Student: The target is a DUF2894 domain-containing protein from Lysobacter pythonis, and the binder is a minibinder of 80 residues.

Target sequence: MAVDPPGPTSQLLAALRGEMVRKVERTGNPRKAGKARTVALGHDRQALRNELTEIARQADLADEGSQRMARRRMVRAMLLWEFGPELREHAEWRPMLEAITQALEGSPLHLAAFSLLIDKLRKQD
Starting binder: NPIALLKALAGELGDEEYIELVIEIIVKEAGDLLIKVVFKIKKKRIRKEGKKEGKSKEEVEKEIKHADEKEKELLKLHRN

Co-folded model of the target and the binder:
Amino acid sequence: MAVDPPGPTSQLLAALRGEMVRKVERTGNPRKAGKARTVALGHDRQALRNELTEIARQADLADEGSQRMARRRMVRAMLLWEFGPELREHAEWRPMLEAITQALEGSPLHLAAFSLLIDKLRKQD
Amino acid sequence: NPIALLKALAGELGDEEYIELVIEIIVKEAGDLLIKVVFKIKKKRIRKEGKKEGKSKEEVEKEIKHADEKEKELLKLHRN
């Protein structure tokens, strides 16, 4: 399984990130080069990792309901960190989150991807 | 066996790289709906910031039109 070139999904994710990252501070109050930090979605990926780790540690691996909850919480966290908390304000937010979670449960490969994420994050000491 | 390969990737990749792979899975499953929601947020921000900055209605509508064109572009990318 050689590393394949980025597919349409990777291109789409990069484009969506570019649209959201563009919300840098544009007030121009300080007109100096390199003055204010660029405000970017998920500007601290470590914070996302920490939240996912907490979700993983709280999951009960013997309980399917708990695992489903963990997957849903992880999807929620990833989307909010990537695209901003304003996602929650839209009527489509909950249907989208449910549709994504439902689709994952129909894919053994995607379920495995989440189980492996949980296992990986729980191994931290 | 695709699950076995996924296990190998999880062991080889660091946490951040593996999280990125999972984010790509989520984006794939969200499809057109994620694109539409993101651009709805973006257009709401354009209107809110335009009002705050005192932009003319024409300036704001030009930005909205550009966002609509970009949304159509990304919907095409996802379908192909």

What does the site look like?

Tutor: It is mostly helical. Target residues such as Leu12, Leu16, Met78, Phe83, Met96, Ile100, Phe114 and Leu116 give it a broad greasy surface. Charged target residues lie among and around them: Arg45, Arg49 and Lys120 are positive, while Glu19, Glu86 and Glu92 are negative. The binder's long second helix makes most of the contacts, with helices 1 and 3 adding smaller patches. Neither structures nor outcomes are measured here: each effect I report rests on how a structure prediction model scores the interface.

Student: The starting design is the first incumbent. Trial 1 makes I3L/L13M, one swap in helix 1 and one in the loop after it. What happens?

Tutor: Predicted binding is unchanged, so the starting design stays the incumbent. Ile3 packs against the target's Ala112, and Leu3 makes only light contact with Leu109 and Ala112. At position 13, the binder's backbone hydrogen-bonds to the target's Lys120 before and after. That bond doesn't come from the side chain, which probably helps explain why Met13 is tolerated.

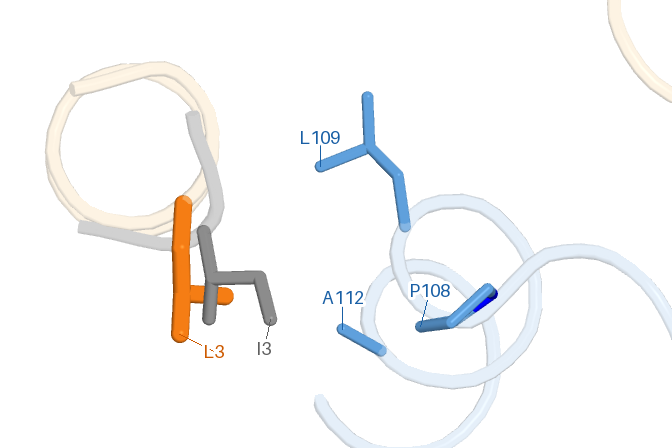
Close-up of I3L, with the old side chain gray, the new one orange and target residues Pro108, Leu109 and Ala112 blue. Throughout, dashed lines are the polar contacts of just the one model drawn; the text goes by what most predictions agree on, which may be fewer bonds.

Student: Trial 2 turns to helix 2 with I25E/V38I. Ile25 lies against the target's His110, and Val38 sits among Leu16, Met20 and Phe83. How does this pair do?

Tutor: It is predicted to bind better than the starting design and becomes the incumbent. Glu25 still packs on His110 and adds a hydrogen bond to it. Ile38 keeps all three of Val38's greasy neighbours, and its slightly larger side chain may fill that patch more fully. Because the swaps arrive together, neither can claim the gain.

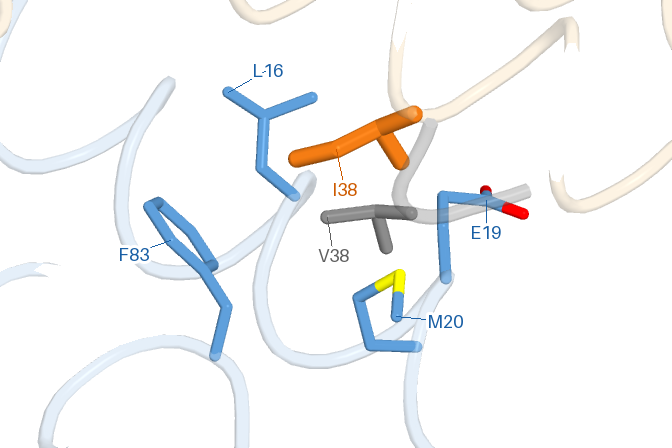
Close-up of V38I with target residues Leu16, Glu19, Met20 and Phe83.

Student: So Glu25 and Ile38 are carried forward. Trial 3 tries I26V/V27L, trading sizes between two greasy neighbours in the middle of helix 2. Does the trade matter?

Tutor: Yes, the new version is expected to be a much weaker binder, and the incumbent stands. Ile26 packs on the target's Val75, Leu104 and Phe114; the shorter Val26 loses Leu104. Leu27 keeps Thr9 and Leu13 but exchanges Leu12 for Phe83. Nearby, Lys44 loses its salt bridge with Glu92. The greasy character survives, so the shapes may simply fit less well, though these contact changes look small for so large a drop.

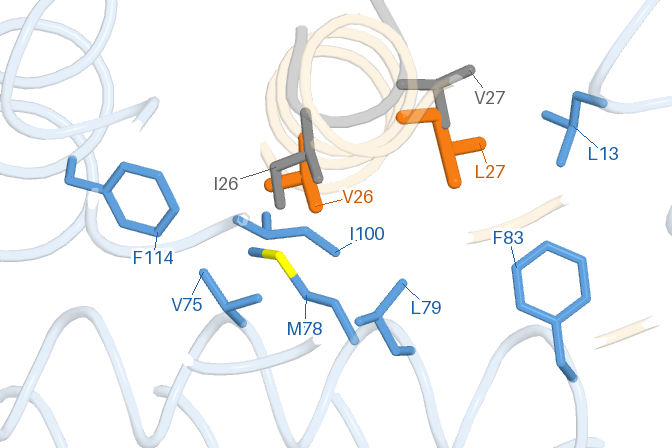
Close-up of I26V and V27L with target residues Leu13, Val75, Met78, Leu79, Phe83, Ile100 and Phe114.

Student: Trial 4 is L34D/L74G. Leu34, in helix 2, faces the target's Met96 and Ile100, while Leu74, in helix 3, packs on Leu12 and Ala15. What do Asp and Gly do there?

Tutor: Together they are predicted to impair binding severely, so the incumbent is kept. Asp34 has only slight contact with Leu13 and Met96, Gly74 has no lasting contact with the target, and the binder shifts in its modelled position. A likely reason is that a charged side chain and a missing one both give up greasy contact, but the trial doesn't separate their effects.

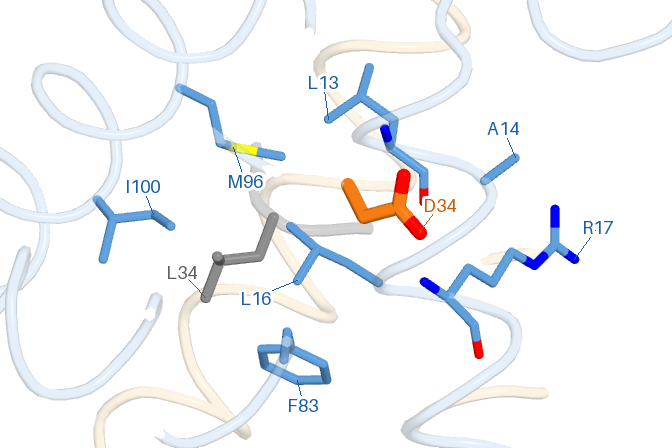
Close-up of L34D with target residues Leu13, Ala14, Leu16, Arg17, Phe83, Met96 and Ile100.

Student: Trial 5 makes E25I/A30L. That returns position 25 to its original Ile and enlarges Ala30, which rests on the target's Ile100. Is more grease useful here?

Tutor: Not in this pairing: predicted binding is greatly reduced, and the incumbent remains. Ile25 still packs on His110 but loses the hydrogen bond. Leu30 touches Ala103 as well as Ile100, yet Ile26 loses Leu104 and Phe114. The bulkier Leu30 may disturb its neighbours, although the swap at 25 could share the blame.

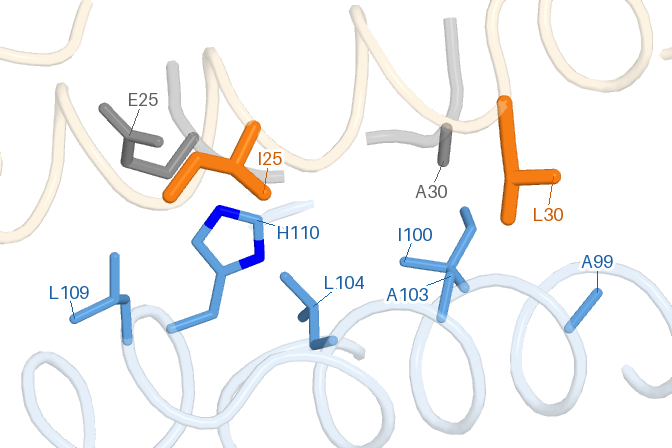
Close-up of E25I and A30L with target residues Ala99, Ile100, Ala103, Leu104, Leu109 and His110.

Student: In trial 6, L6F/F39E, helix 1 gains an aromatic ring and helix 2 gives one up. Leu6 packs on Ala112, Ala113 and Leu116, and Phe39 on Glu19, all in the target. What is the result?

Tutor: The pair is predicted to bind worse than the incumbent, which doesn't change. Phe6 keeps only a light touch on Leu109, and Glu39 has no stable target contact. The modelled position shifts too, costing Ala10 its backbone hydrogen bond to Lys120. One plausible factor is charge, since Glu39 replaces a ring that lay against the target's own Glu19.

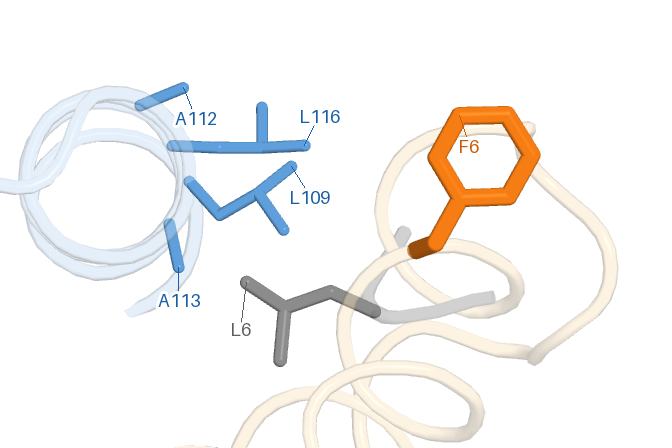
Close-up of L6F with target residues Leu109, Ala112, Ala113 and Leu116.

Student: Trial 7 returns to position 6 with L6M/E29D. Glu29, in helix 2, packs on the target's Ala103, Leu104 and His110. Does a flexible Met, with a shorter acid at 29, fare differently?

Tutor: Predicted binding is unchanged, and the incumbent holds its place. Met6 packs on Leu109 alone, while Asp29 loses its packing but hydrogen-bonds to His110. The binder also adopts a different pose, so comparing individual contacts means little, and they don't explain why the losses cost nothing.

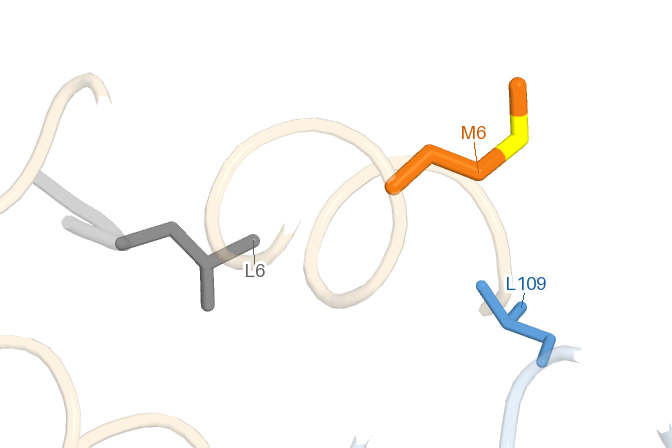
Close-up of L6M with target residue Leu109, the old binder laid onto the new pose.

Student: Trial 8 trims two helix 2 side chains with Y18F/I23V. Tyr18 packs on Leu116, Leu117 and Lys120 and hydrogen-bonds to the backbone of Ala113; Ile23 packs on Leu13, Met78 and Trp81. What does the trimming do?

Tutor: It is predicted to impair binding, so the incumbent stays. Phe18 keeps all of Tyr18's packing but can't make the hydrogen bond, because it lacks the hydroxyl. Val23 exchanges Trp81 for Glu82. The lost hydrogen bond is a reasonable suspect, but the smaller Val23 may contribute.

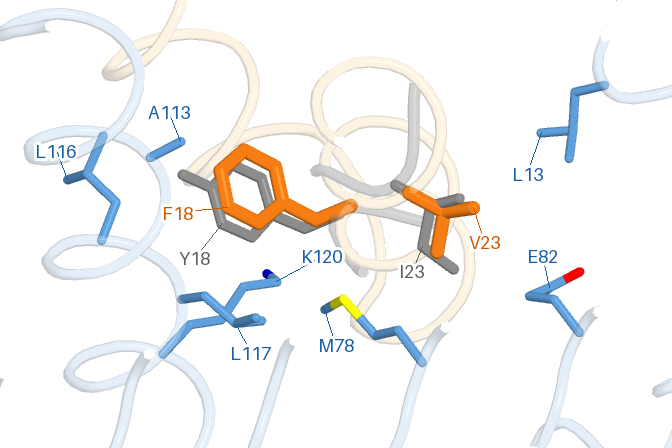
Close-up of Y18F and I23V with target residues Leu13, Met78, Glu82, Ala113, Leu116, Leu117 and Lys120.

Student: Trial 9 makes V37F/I41V further along helix 2. Val37 packs on the target's Glu92 and Met96, and Ile41 on Met20 and His90. One side chain grows and the other shrinks. What follows?

Tutor: Predicted binding is improved, and this design replaces the incumbent. Phe37 spans Leu87, His90, Glu92, Trp93 and Met96. Val41, though smaller, packs on Met20, Glu86, Leu87 and His90. The larger greasy side chain at 37 probably helps by covering more of the target, but the trial doesn't isolate it from Val41.

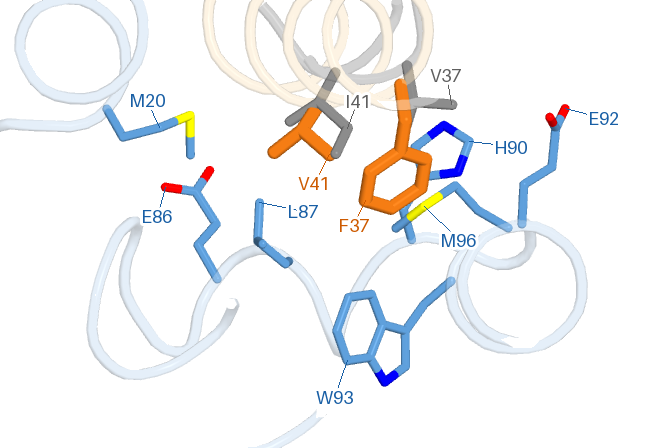
Close-up of V37F and I41V with target residues Met20, Glu86, Leu87, His90, Glu92, Trp93 and Met96.

Student: Phe37 and Val41 now join Glu25 and Ile38. Trial 10 is K28R/I38F: Lys28 packs on the target's Thr9, and Ile38 on Leu16, Met20, Phe83 and Leu87. Can position 38 take a ring as well?

Tutor: With Arg28 alongside, the change is expected to give a weaker binder, and the incumbent survives. Arg28 only grazes Thr9. Phe38 touches the same four residues as Ile38, so its own contacts don't explain the loss. Its bulk may crowd the area, where Leu34 loses Leu16 and Ile23 loses Leu13.

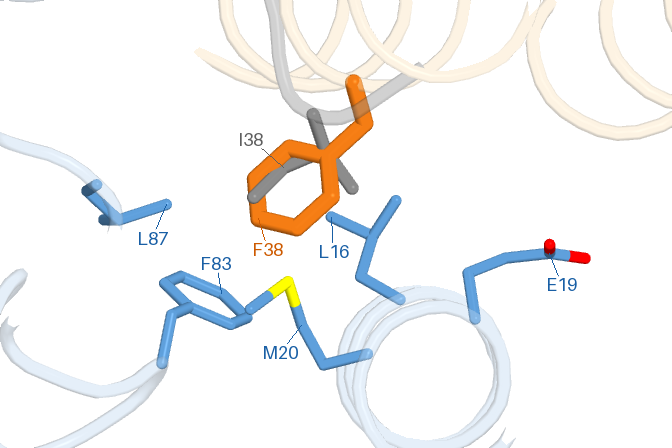
Close-up of I38F with target residues Leu16, Glu19, Met20, Phe83 and Leu87.

Student: Trial 11 alters two acids early in helix 2 with E16D/E20R. Glu16 packs on the target's Arg45 and Arg49, and Glu20 forms a salt bridge with Arg45. What if one is shortened and the other reversed in charge?

Tutor: No difference in binding is predicted, and the incumbent carries on. Asp16 forms a salt bridge with Arg49. Arg20 gives up the one to Arg45 but hydrogen-bonds to Ser10 and packs on Leu13. These gains may offset the losses, which include Glu17's salt bridge with Arg45.

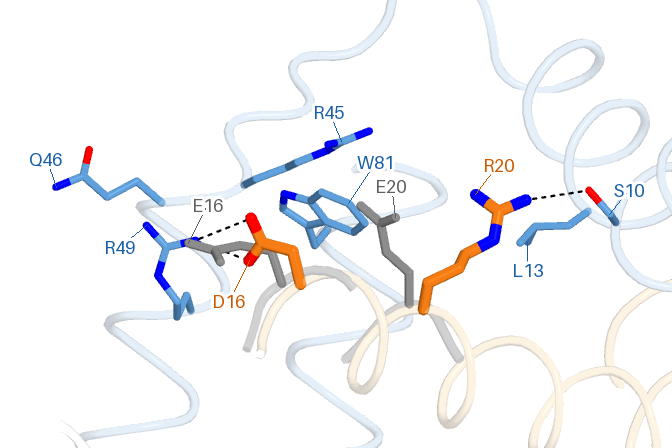
Close-up of E16D and E20R with target residues Ser10, Leu13, Arg45, Gln46, Arg49 and Trp81.

Student: Trial 12 pairs that same E20R with F37L, which removes the ring from position 37. Is the ring essential?

Tutor: Apparently not, as predicted binding is unchanged and the incumbent stays put. Leu37 loses His90 and Glu92 but still packs on Leu87, Trp93 and Met96, so a large greasy side chain may be enough. Arg20 now lies near the like-charged Arg45, and the contacts don't show why that carries no predicted cost.

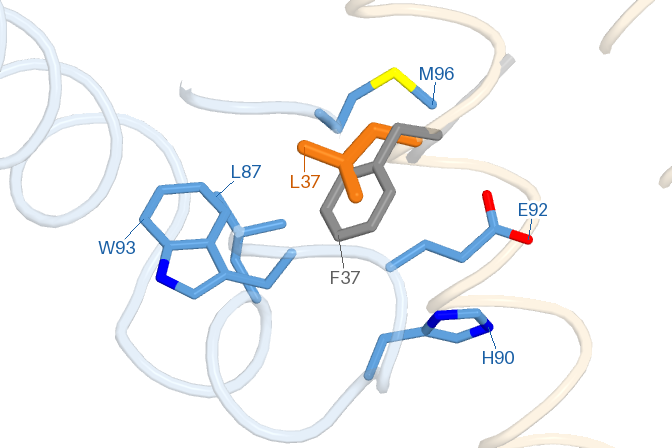
Close-up of F37L with target residues Leu87, His90, Glu92, Trp93 and Met96.

Student: Trial 13 makes I3V/I35Q. Ile3 packs on the target's Leu109 and Ala112, and Ile35, in helix 2, on Leu12 and Leu16. How do a smaller side chain and a polar one perform?

Tutor: They are predicted to bind far worse, leaving the incumbent as it was. Val3 packs on Pro108 and Ala112, but Gln35 finds no lasting contact, and the whole pose differs. Polar Gln is probably a poor match for a spot lined by two leucines, though Val3 can't be ruled out as a contributor.

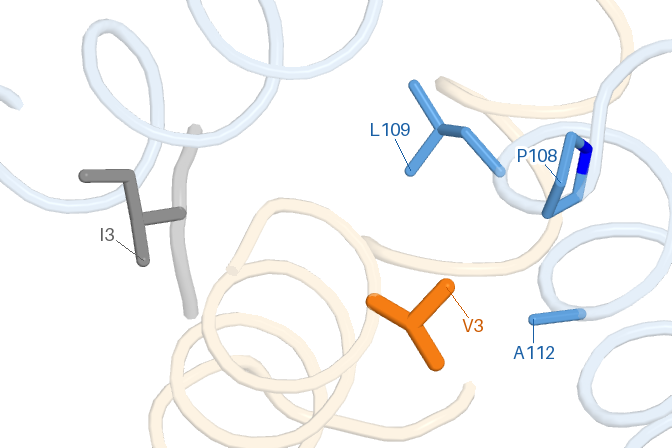
Close-up of I3V with target residues Pro108, Leu109 and Ala112, the old binder laid onto the new pose.

Student: Trial 14 removes two negative charges near the target's His110, with E25V/E29Q. Are those charges needed?

Tutor: The prediction says no: binding strength is expected to stay the same, and the incumbent is retained. Val25 loses the hydrogen bond to His110 but still packs on it, while Gln29 keeps Ala103, Leu104 and His110. Retained packing may be what matters here.

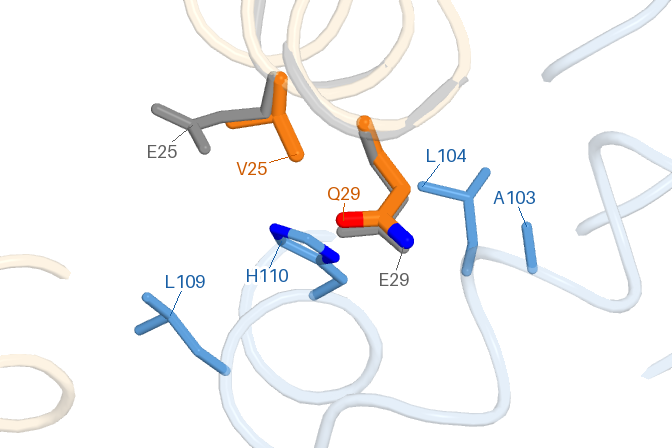
Close-up of E29Q and E25V with target residues Ala103, Leu104, Leu109 and His110.

Student: Trial 15 puts Pro and Gly into helix 2 with E16P/A30G. Glu16 is near the target's Arg45 and Arg49, and Ala30 rests on Ile100. What do they change?

Tutor: The altered design is predicted to bind worse, so the incumbent remains. Pro16 just reaches Arg45, and Gly30 has little hold on Ile100. Both swaps shed side-chain contact, and Pro16 also lacks the acid's negative charge, which probably matters beside two arginines. Their shares can't be separated.

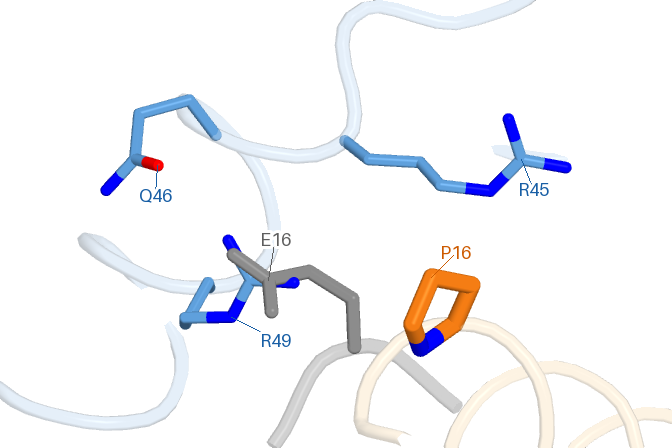
Close-up of E16P with target residues Arg45, Gln46 and Arg49.

Student: Trial 16 is L13E/V22L. It places an acid in the loop, where the backbone bonds to the target's Lys120, and enlarges Val22, which packs on Met78 and Phe114. Does the acid pair with the lysine?

Tutor: No, and predicted binding is reduced, so the incumbent is kept. Glu13 has no steady contact, and even the backbone hydrogen bond to Lys120 is gone. Leu22 packs on the same two residues as Val22. Ile3 and Leu6 lose contacts with Ala112 and Ala113, so a looser fit of helix 1 may be part of the cost.

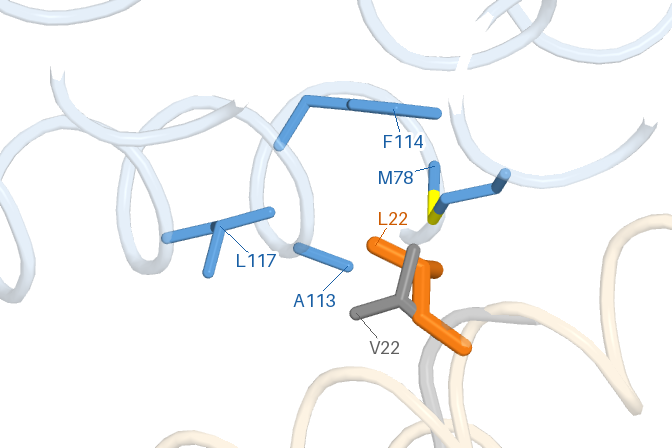
Close-up of V22L with target residues Met78, Ala113, Phe114 and Leu117.

Student: Which design is the overall best, then?

Tutor: It is the incumbent from trial 9, which differs from the start by I25E, V37F, V38I and I41V. It is predicted to bind far better than the starting design.

Final binder: NPIALLKALAGELGDEEYIELVIEEIVKEAGDLLIKFIFKVKKKRIRKEGKKEGKSKEEVEKEIKHADEKEKELLKLHRN

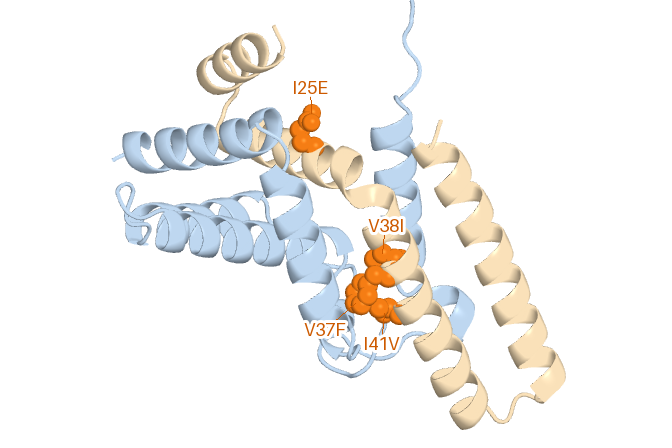
The whole final complex, with the target pale blue, the binder pale orange and the side chains that differ from the start shown as orange spheres.

Student: What does this target want from a binder?

Tutor: The predictions favor a long helix with a continuous greasy face. Positions 23, 26, 27, 34, 35 and 38 carry much of it, supported by Leu74 in helix 3. Avoid charged or polar side chains there: the trials with Asp34 and Gln35 both fall far, though each includes a second swap. Size counts too. Ile38 belongs to an improved design, while Phe38 appears in a weaker one. At 37, a large greasy side chain suits the target, and Leu does as well as Phe in the one comparison, made alongside E20R.

Position 30 seems to favor small Ala, since the pairs containing Leu or Gly both do worse. Tyr18 is worth keeping for its packing and its hydrogen bond to the backbone of Ala113. In helix 1, Leu6 can become Met without predicted loss, but the pair containing Phe6 does worse.

Around the rim, acids at 16, 17 and 20 suit the target's Arg45 and Arg49, yet Arg20 is tolerated twice, so that preference is weak. Position 25 accepts Glu or Val against His110. Lys42, never varied, forms a salt bridge with Glu19. Most of these lessons come from paired swaps, so testing each swap alone would be the natural next step, and only experiments can show whether any of these designs binds.